The target was a DNA-binding transcriptional regulator with an XRE-family HTH domain, from Nocardiaceae.

Target sequence, possibly one domain of the protein: MHTTVRTHTLARMSKAPEIKIHHRMRIAREEAGFEQGQLAELVGVSRNTISAAEKGRTAPRRILINAWAVACDVPVDWLITGETQT

Starting nanobody, numbered sequentially along the chain: QVQLQESGGGSVQPGGSLTLSCAASGYTFSSYPAGWFRQAPGKENEGVAAISRSGVSTTYADSVKGRFTISRDNAKDTVYLRMNSLKPEDTAIYYCASYGFNFLTGTVNSYWGQGTQVTVSS

This is the structural model for those sequences.
């Protein structure tokens, strides 16, 4: 059992996918411990609206982003940009 | 068993300030977001402000941005609404809400208090 030329697979073009707002929205919900239906109730939208936003099928409006951040206890700036602010 | 009790309402002249308080009991207040909504006579509920359980996120209705500040003290199980630059159109009964508060519609799905009257006479 020896190391071999694994560098060939590492040399292929690898591009880490960009983490987007819909990924952070799902992370926020899961870290807060909510099912999609529970978050839908807290935010005041349908479960399908939560699901579509998390899958990137819809661009969330700012009022939805704000309500999501409050419900899940995350900074709104992190949700929008992925960066923490002071 | 669950109770939300608002206080701090009253009458004030335009441009004045008031701070509302809402004391919570009968549940784990610090685990849930909290907020304020208001209802003027003959009008539908309007969501005013909401704050996340740790306070890291807040949101406000456009009509009160820059004038009102929501805050909470989880050690006292209390949420506050500091209202500055009050206008006659802020006249309403103000209710606090927790768990199931729907800021988008101003609808409360679980618990709210009895309300406190704010009157801004022009």
């Amino acid at each position: 059992m020896h190391t071999t030329v694994r560098t060939h697979t590492l040399a292929r073009m690898s591009k880490a996918p960009e983490i987007k707002i819909h990924h952070r929205m799902r992370i926020a919900r899961e870290e807060a411990g909510f099912e999609q239906g529970q978050l839908a109730e807290l935010v005041g939208v349908s479960r399908n609206t939560i699901s579509a936003a998390e899958k990137g099928r819809t661009a969330p409006r700012r009022i939805l982003i704000n309500a999501w951040a409050v419900a899940c206890d995350v900074p709104v700036d992190w949700l929008i940009t992925g960066e923490t602010q002071t | 068993q669950v109770q939300l009790q608002e206080s701090g309402g009253g009458s004030v002249q335009p441009g004045g300030s008031l701070t509302l308080s809402c004391a919570a009991s009968g549940y784990t207040f610090s685990s849930y977001p909290a907020g304020w909504f208001r209802q003027a006579p003959g009008k539908e509920n309007e969501g005013v402000a909401a704050i996340s359980r740790s306070g890291v996120s807040t949101t406000y209705a456009d009509s009160v941005k820059g004038r009102f500040t929501i805050s909470r003290d989880n050690a006292k199980d209390t949420v506050y609404l500091r209202m500055n630059s009050l206008k006659p159109e802020d006249t309403a009964i103000y209710y606090c809400a927790s768990y199931g508060f729907n800021f988008l519609t101003g609808t409360v799905n679980s618990y709210w208090g009895q309300g406190t009257q704010v009157t801004v006479s022009s």

Every structure and binding change here came from a computer's predictions, and none was measured.

## Step 1: I51Y/N102D/L104W

We began with I51Y/N102D/L104W, and predicted affinity decreased sharply. The binder's I51 had grazed target V70, while its CDR3 residues had rested on the target, N102 at G44 and L104 at V43, I63 and A67. The variant could not be placed reliably, so no single substitution could be blamed. The starting design remained our template, the best design so far.

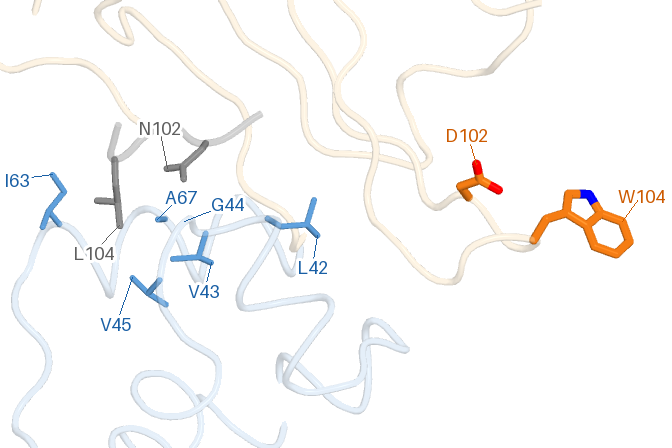
L104W and N102D laid onto the earlier pose near target V43, G44, I63 and A67, with old side chains gray, new ones orange and target residues blue. Only one of the repeated predictions is pictured each time, with dashes for its possible hydrogen bonds; the discussion ignores those that don't recur across predictions.

## Step 2: Y99R/L104D

With Y99R/L104D, computed binding went up, giving us a new template. Binder R99 brushed target L42, where tyrosine had made no lasting contact, and D104 kept only target I63. The binder's F101 gained a backbone-to-backbone hydrogen bond with L42 and its P33 met target V70, although T59 and N102 lost their packing. Perhaps CDR3 sat better against L42, but neither substitution was tested alone.

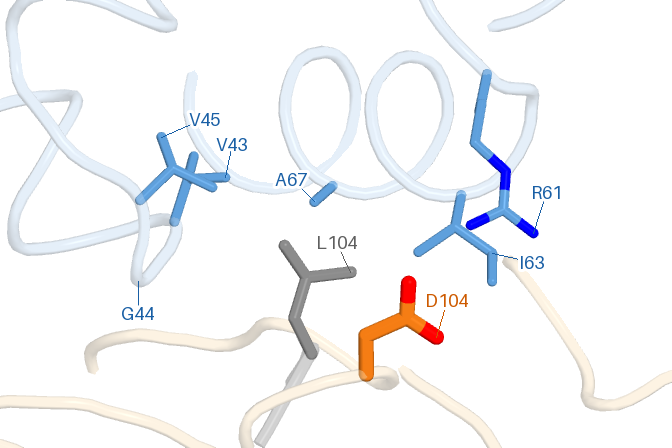
L104D beside target V43, R61, I63 and A67.

## Step 3: V56G

V56G, in CDR2, decreased predicted affinity and was dropped. The valine had lain against target D73, V74 and P75, whereas glycine hardly reached D73. Binder S54 also lost its backbone hydrogen bond to D73, and T59 replaced P33 on target V70. Looser contact around D73 may have been the cost.

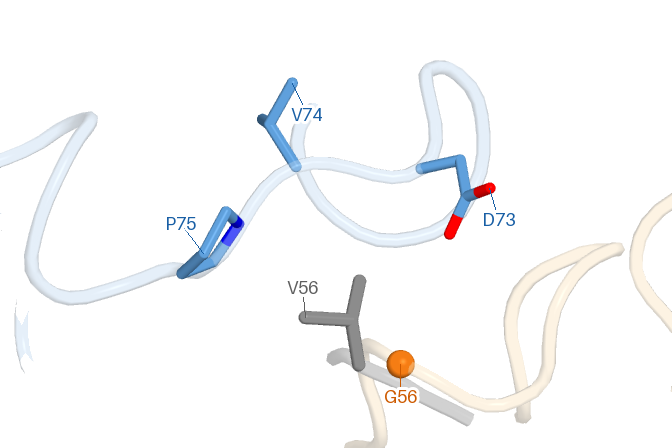
V56G beside target D73, V74 and P75.

## Step 4: S57T

Next door, S57T left computed binding essentially unchanged, so the template kept serine. Threonine preserved the hydrogen bond to the target's V74 backbone and packed against A69 as well as V70. Binder V56, however, let go of V74 and P75, possibly cancelling the gain.

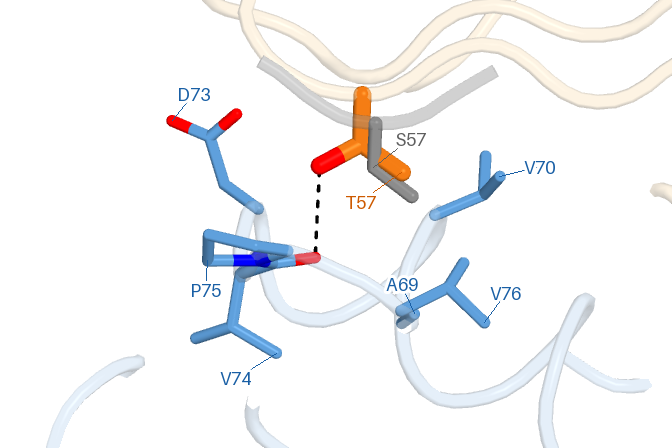
S57T among target A69, V70, V74 and P75.

## Step 5: S57M

Predicted affinity decreased steeply with S57M, and serine stayed. It had fitted against target V70 while bonding to the V74 backbone. Methionine gave no trustworthy pose, and its long side chain was probably too much for that space.

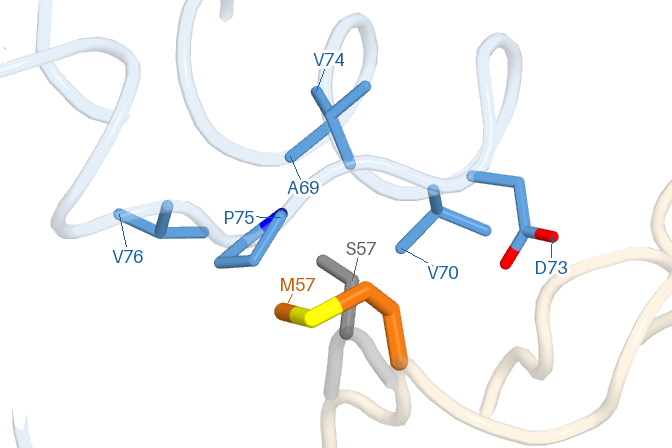
S57M near target A69, V70 and V74.

## Step 6: G100W

Back in CDR3, G100W sent computed binding down and was not kept. Tryptophan packed against target L42, which glycine had only skimmed, but binder F101 lost its backbone bond to that residue. The binder's T59 again replaced P33 on target V70. The added bulk may have distorted the loop.

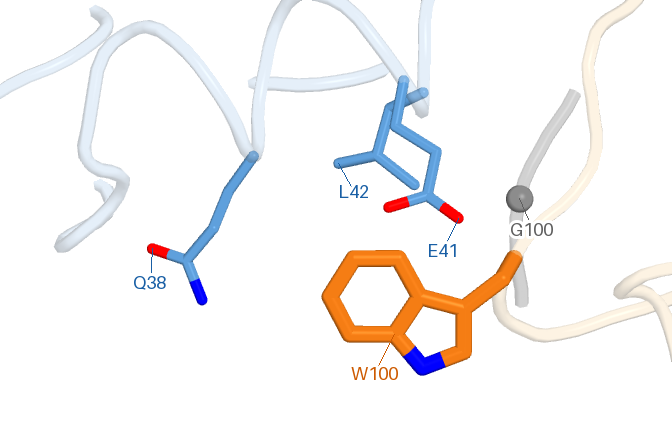
G100W near target Q38, E41 and L42, with the old binder laid onto the new pose.

## Step 7: A34T/S57T

The pair A34T/S57T decreased predicted affinity, leaving the template alone. Binder position 34 made no steady contact either way. T57 packed against target A69, V70 and V74, and binder A50 reached V70, but S54 lost its backbone bond to target D73 and V56 left V74 and P75. Since S57T alone had been neutral, suspicion fell on an indirect effect of A34T.

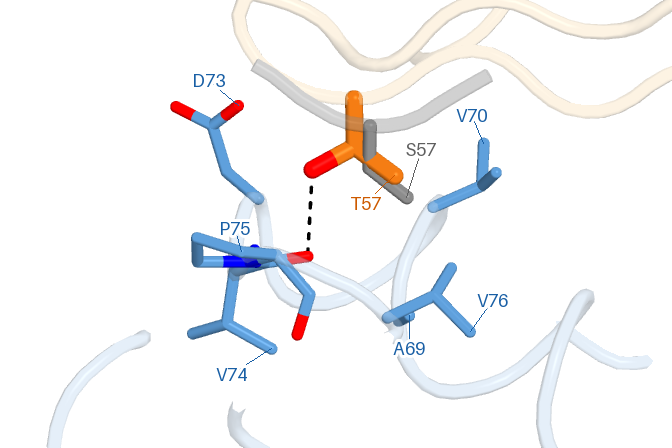
S57T beside target A69, V70, D73 and V74.

## Step 8: S52R/R53Y

After S52R/R53Y, computed binding went far down, and both were discarded. The binder had held target D73 through a hydrogen bond from S52 and a salt bridge from R53. No dependable pose emerged, but crowding at 52 and losing the charge at 53 were both plausible causes.

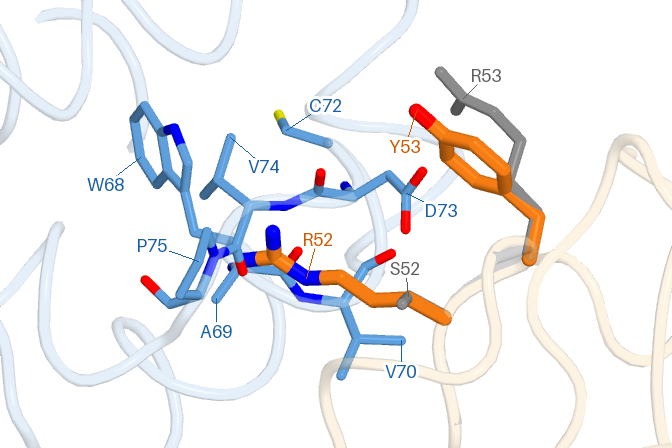
S52R/R53Y laid onto the earlier pose around target V70, C72 and D73.

## Step 9: V108I

V108I made little difference to predicted affinity, and valine stayed. It had only grazed target E41 and G44, and isoleucine found no steady partner, so there was apparently little to lose.

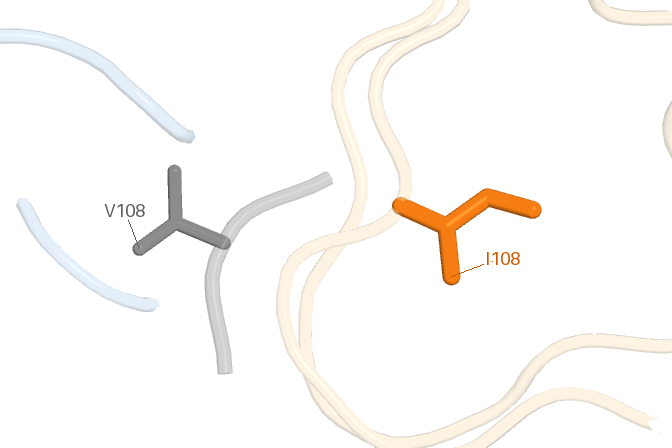
V108I with the old binder laid onto the new pose and no target residue close enough to draw.

## Step 10: S57A

Computed binding went up with S57A, which entered the template. Alanine gave up the hydrogen bond to the target's V74 backbone and packed against A69 as well as V70. A small nonpolar group seemed to suit this hydrophobic patch well enough to make that bond dispensable.

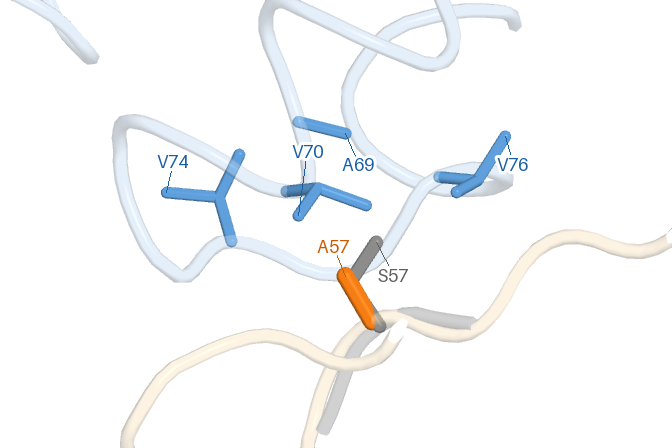
S57A beside target A69, V70, V74 and V76.

## Step 11: P33S/A57T/F103R

P33S/A57T/F103R increased predicted affinity, and all three were carried forward. Binder S33 eased off target V70, T57 restored the bond to the target's V74 backbone, and R103 bonded to the backbone of target A32, where phenylalanine had lacked a steady contact.

Elsewhere, binder R53 and R99 bonded to the backbones of target A71 and E41, respectively, and F101 met target F34. These added contacts probably helped, though the credit belonged to the three substitutions together.

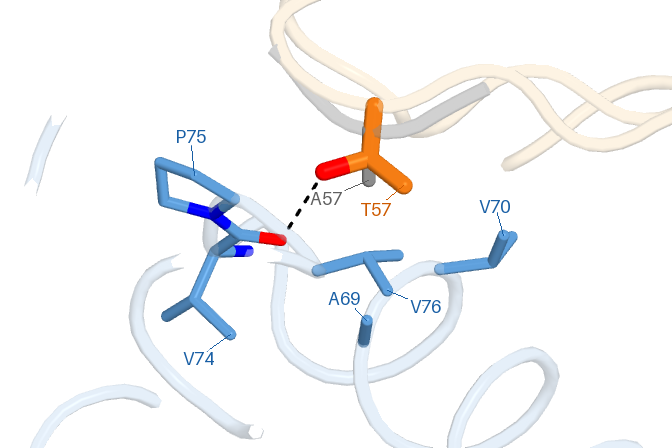
A57T beside target A69, V70 and V74.

## Step 12: R53Y/F101W/V108W

With R53Y/F101W/V108W, computed binding went down heavily, and the template stood. Binder R53 had engaged target A71 and D73, F101 had covered target F34 and Q38, and V108 had leaned on target E41 and L42. Bulky rings may have overfilled these sites, but there was no reliable pose to check.

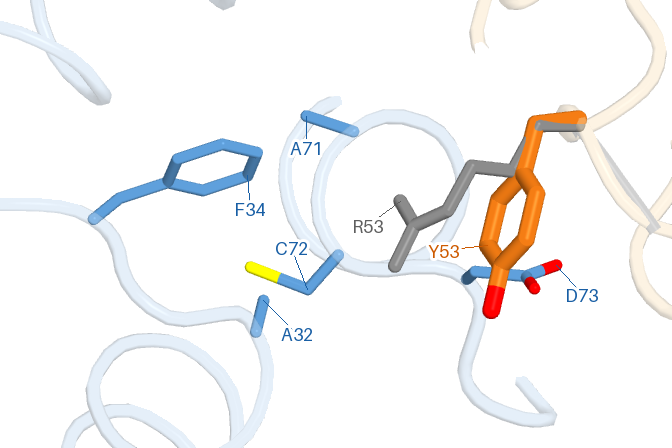
R53Y laid onto the earlier pose near target F34, A71 and D73.

## Step 13: G100H

G100H brought a large decrease in predicted affinity and was rejected. Glycine had scarcely touched target L42, and the histidine variant could not be placed with confidence. Together with G100W, this suggested that the loop needed glycine's small size or backbone freedom.

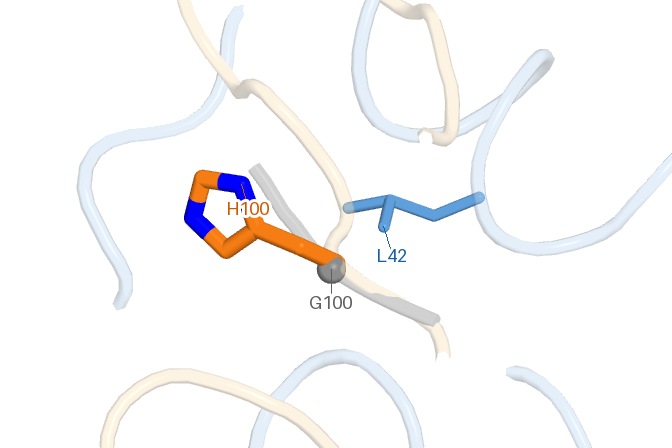
G100H laid onto the earlier pose beside target L42.

## Step 14: V56G

V56G came round again, and computed binding went up, so glycine joined the template. As in step 3, packing against target D73, V74 and P75 shrank to a light touch on D73, while binder T59 gained target V70.

What differed? The template now carried S33, T57 and R103, and the earlier losses at binder positions 33 and 54 did not recur. That may explain why the same substitution had the opposite effect.

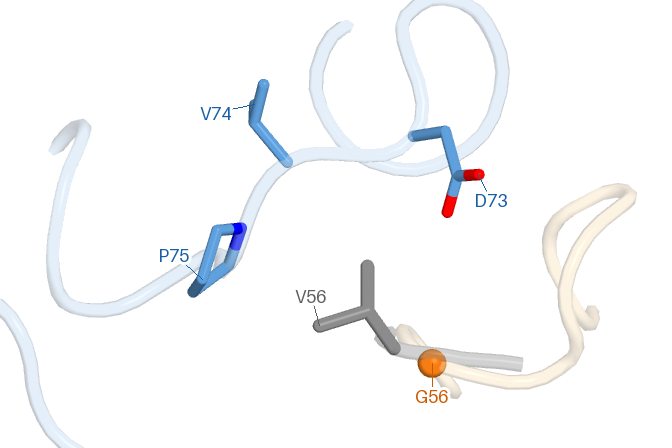
V56G next to target D73, V74 and P75.

## Step 15: S54D/T59V/G100D

Predicted affinity decreased greatly with S54D/T59V/G100D, and none was kept. Binder S54 had bonded to target D73, T59 had packed against target N66 and V70, and G100 had skimmed target L42. With no credible pose, the cause stayed uncertain, though D54 could have repelled D73, and replacing G100 had already proved costly.

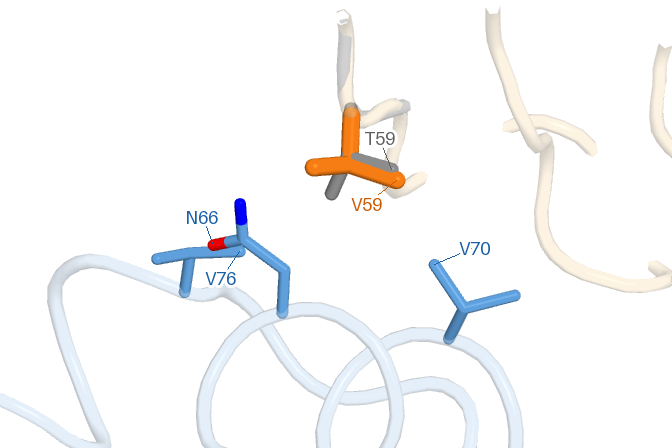
T59V laid onto the earlier pose near target N66, V70 and V76.

## Step 16: S52G/R53I/V108T

S52G/R53I/V108T took computed binding down and was set aside. Binder G52 lost serine's hydrogen bond to target D73, I53 traded a bond with target A71 for a backbone bond to D73, and T108 bonded to target E41 but left Q38. The binder's F101 also left target F34, and its K65 approached the like-charged target R62. The new bonds apparently could not offset all this.

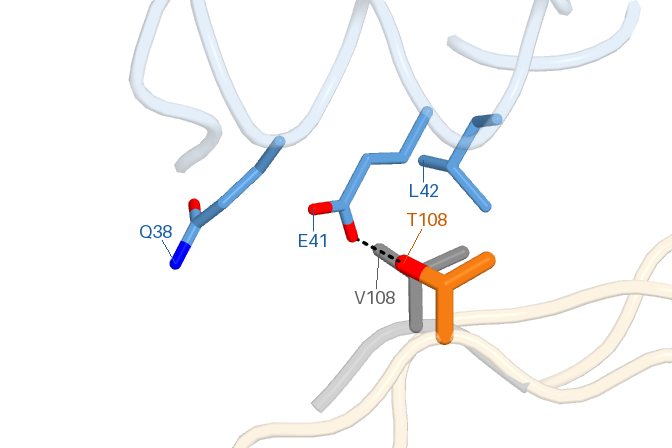
V108T beside target Q38, E41 and L42.

## Step 17: R99L

R99L decreased predicted affinity severely, so arginine stayed. It had both packed against target L42 and hydrogen-bonded to its backbone. Leucine yielded no convincing pose, perhaps because its side chain lacks arginine's reach and hydrogen-bond donors.

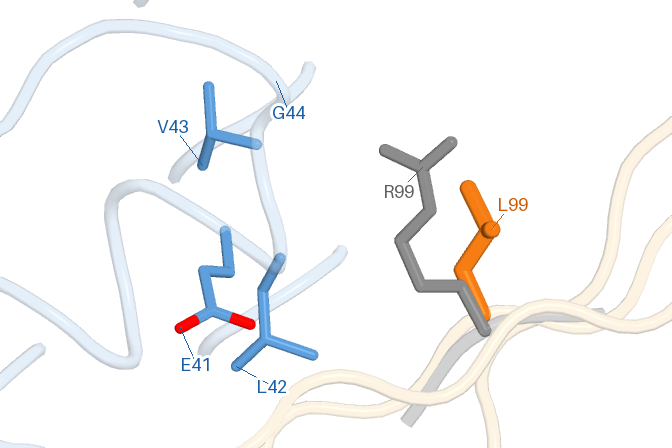
R99L laid onto the earlier pose near target E41, L42, V43 and G44.

## Step 18: T57V

On T57V, computed binding went down a long way, and the template held. Threonine had packed against target A69, V70 and V74 and bonded to the V74 backbone. Valine held no steady contact, and the binder shifted. Alanine had managed without a hydroxyl, so perhaps a branched side chain fitted here only if it could also make that bond.

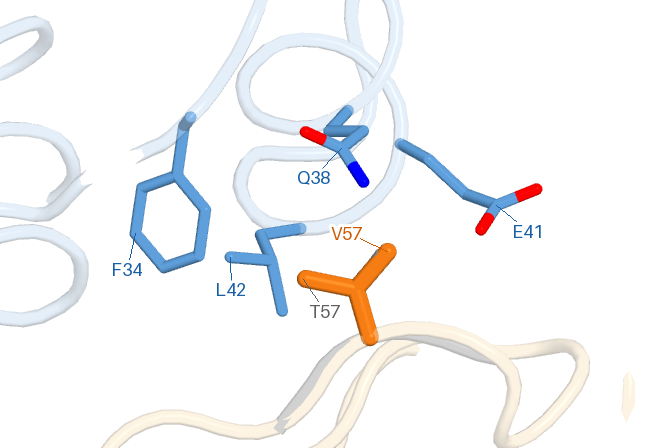
T57V with the old binder laid onto the new pose, showing target F34, Q38, E41 and L42.

## Step 19: T57N/R103Y

T57N/R103Y caused a steep decrease in predicted affinity and was not adopted. Binder N57 hydrogen-bonded to target D73 and V74 but left A69 and V70, and binder T59 lost V70 too. Position 103 exchanged a faint contact with target G33 for faint ones with A32 and F34. Uncovering V70 may have outweighed the new bonds, although R103Y could have contributed.

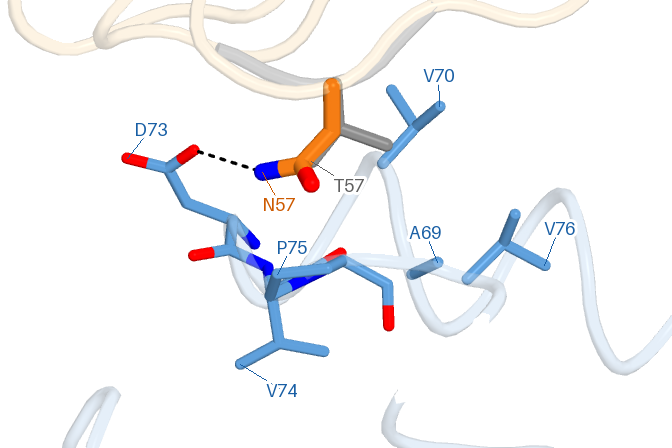
T57N among target A69, V70, D73 and V74.

## What the predictions favored

The best design came from step 14. It carried P33S/V56G/S57T/Y99R/F103R/L104D, with a confidently modelled interface and predicted affinity far above the start.

Final sequence: QVQLQESGGGSVQPGGSLTLSCAASGYTFSSYSAGWFRQAPGKENEGVAAISRSGGTTTYADSVKGRFTISRDNAKDTVYLRMNSLKPEDTAIYYCASRGFNRDTGTVNSYWGQGTQVTVSS

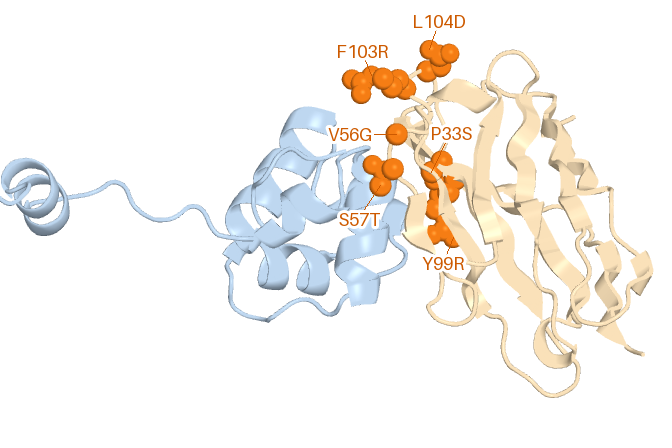
The whole final complex, with the target pale blue, the binder pale orange and side chains that differ from the start as orange spheres.

In CDR2, the predictions favored hydrogen-bond donors around target D73: small serines at binder 52 and 54, with R53 reaching the target's A71 backbone. They also favored covering target V70 with binder A50, T57 and T59. Position 57 suited alanine, serine or threonine, while glycine at 56 helped only in the later template.

In CDR3, they favored a long donor, R99, at target L42, an aromatic F101 against target F34 and Q38, and a compact V108 against target Q38, E41 and L42, with glycine kept at binder 100.

The substitutions to avoid, by these predictions, were methionine or valine at 57, leucine at 99 and bulky residues at 100. Combinations that replaced binder 52 to 54 or put asparagine at 57 also fared poorly, even when they brought new hydrogen bonds.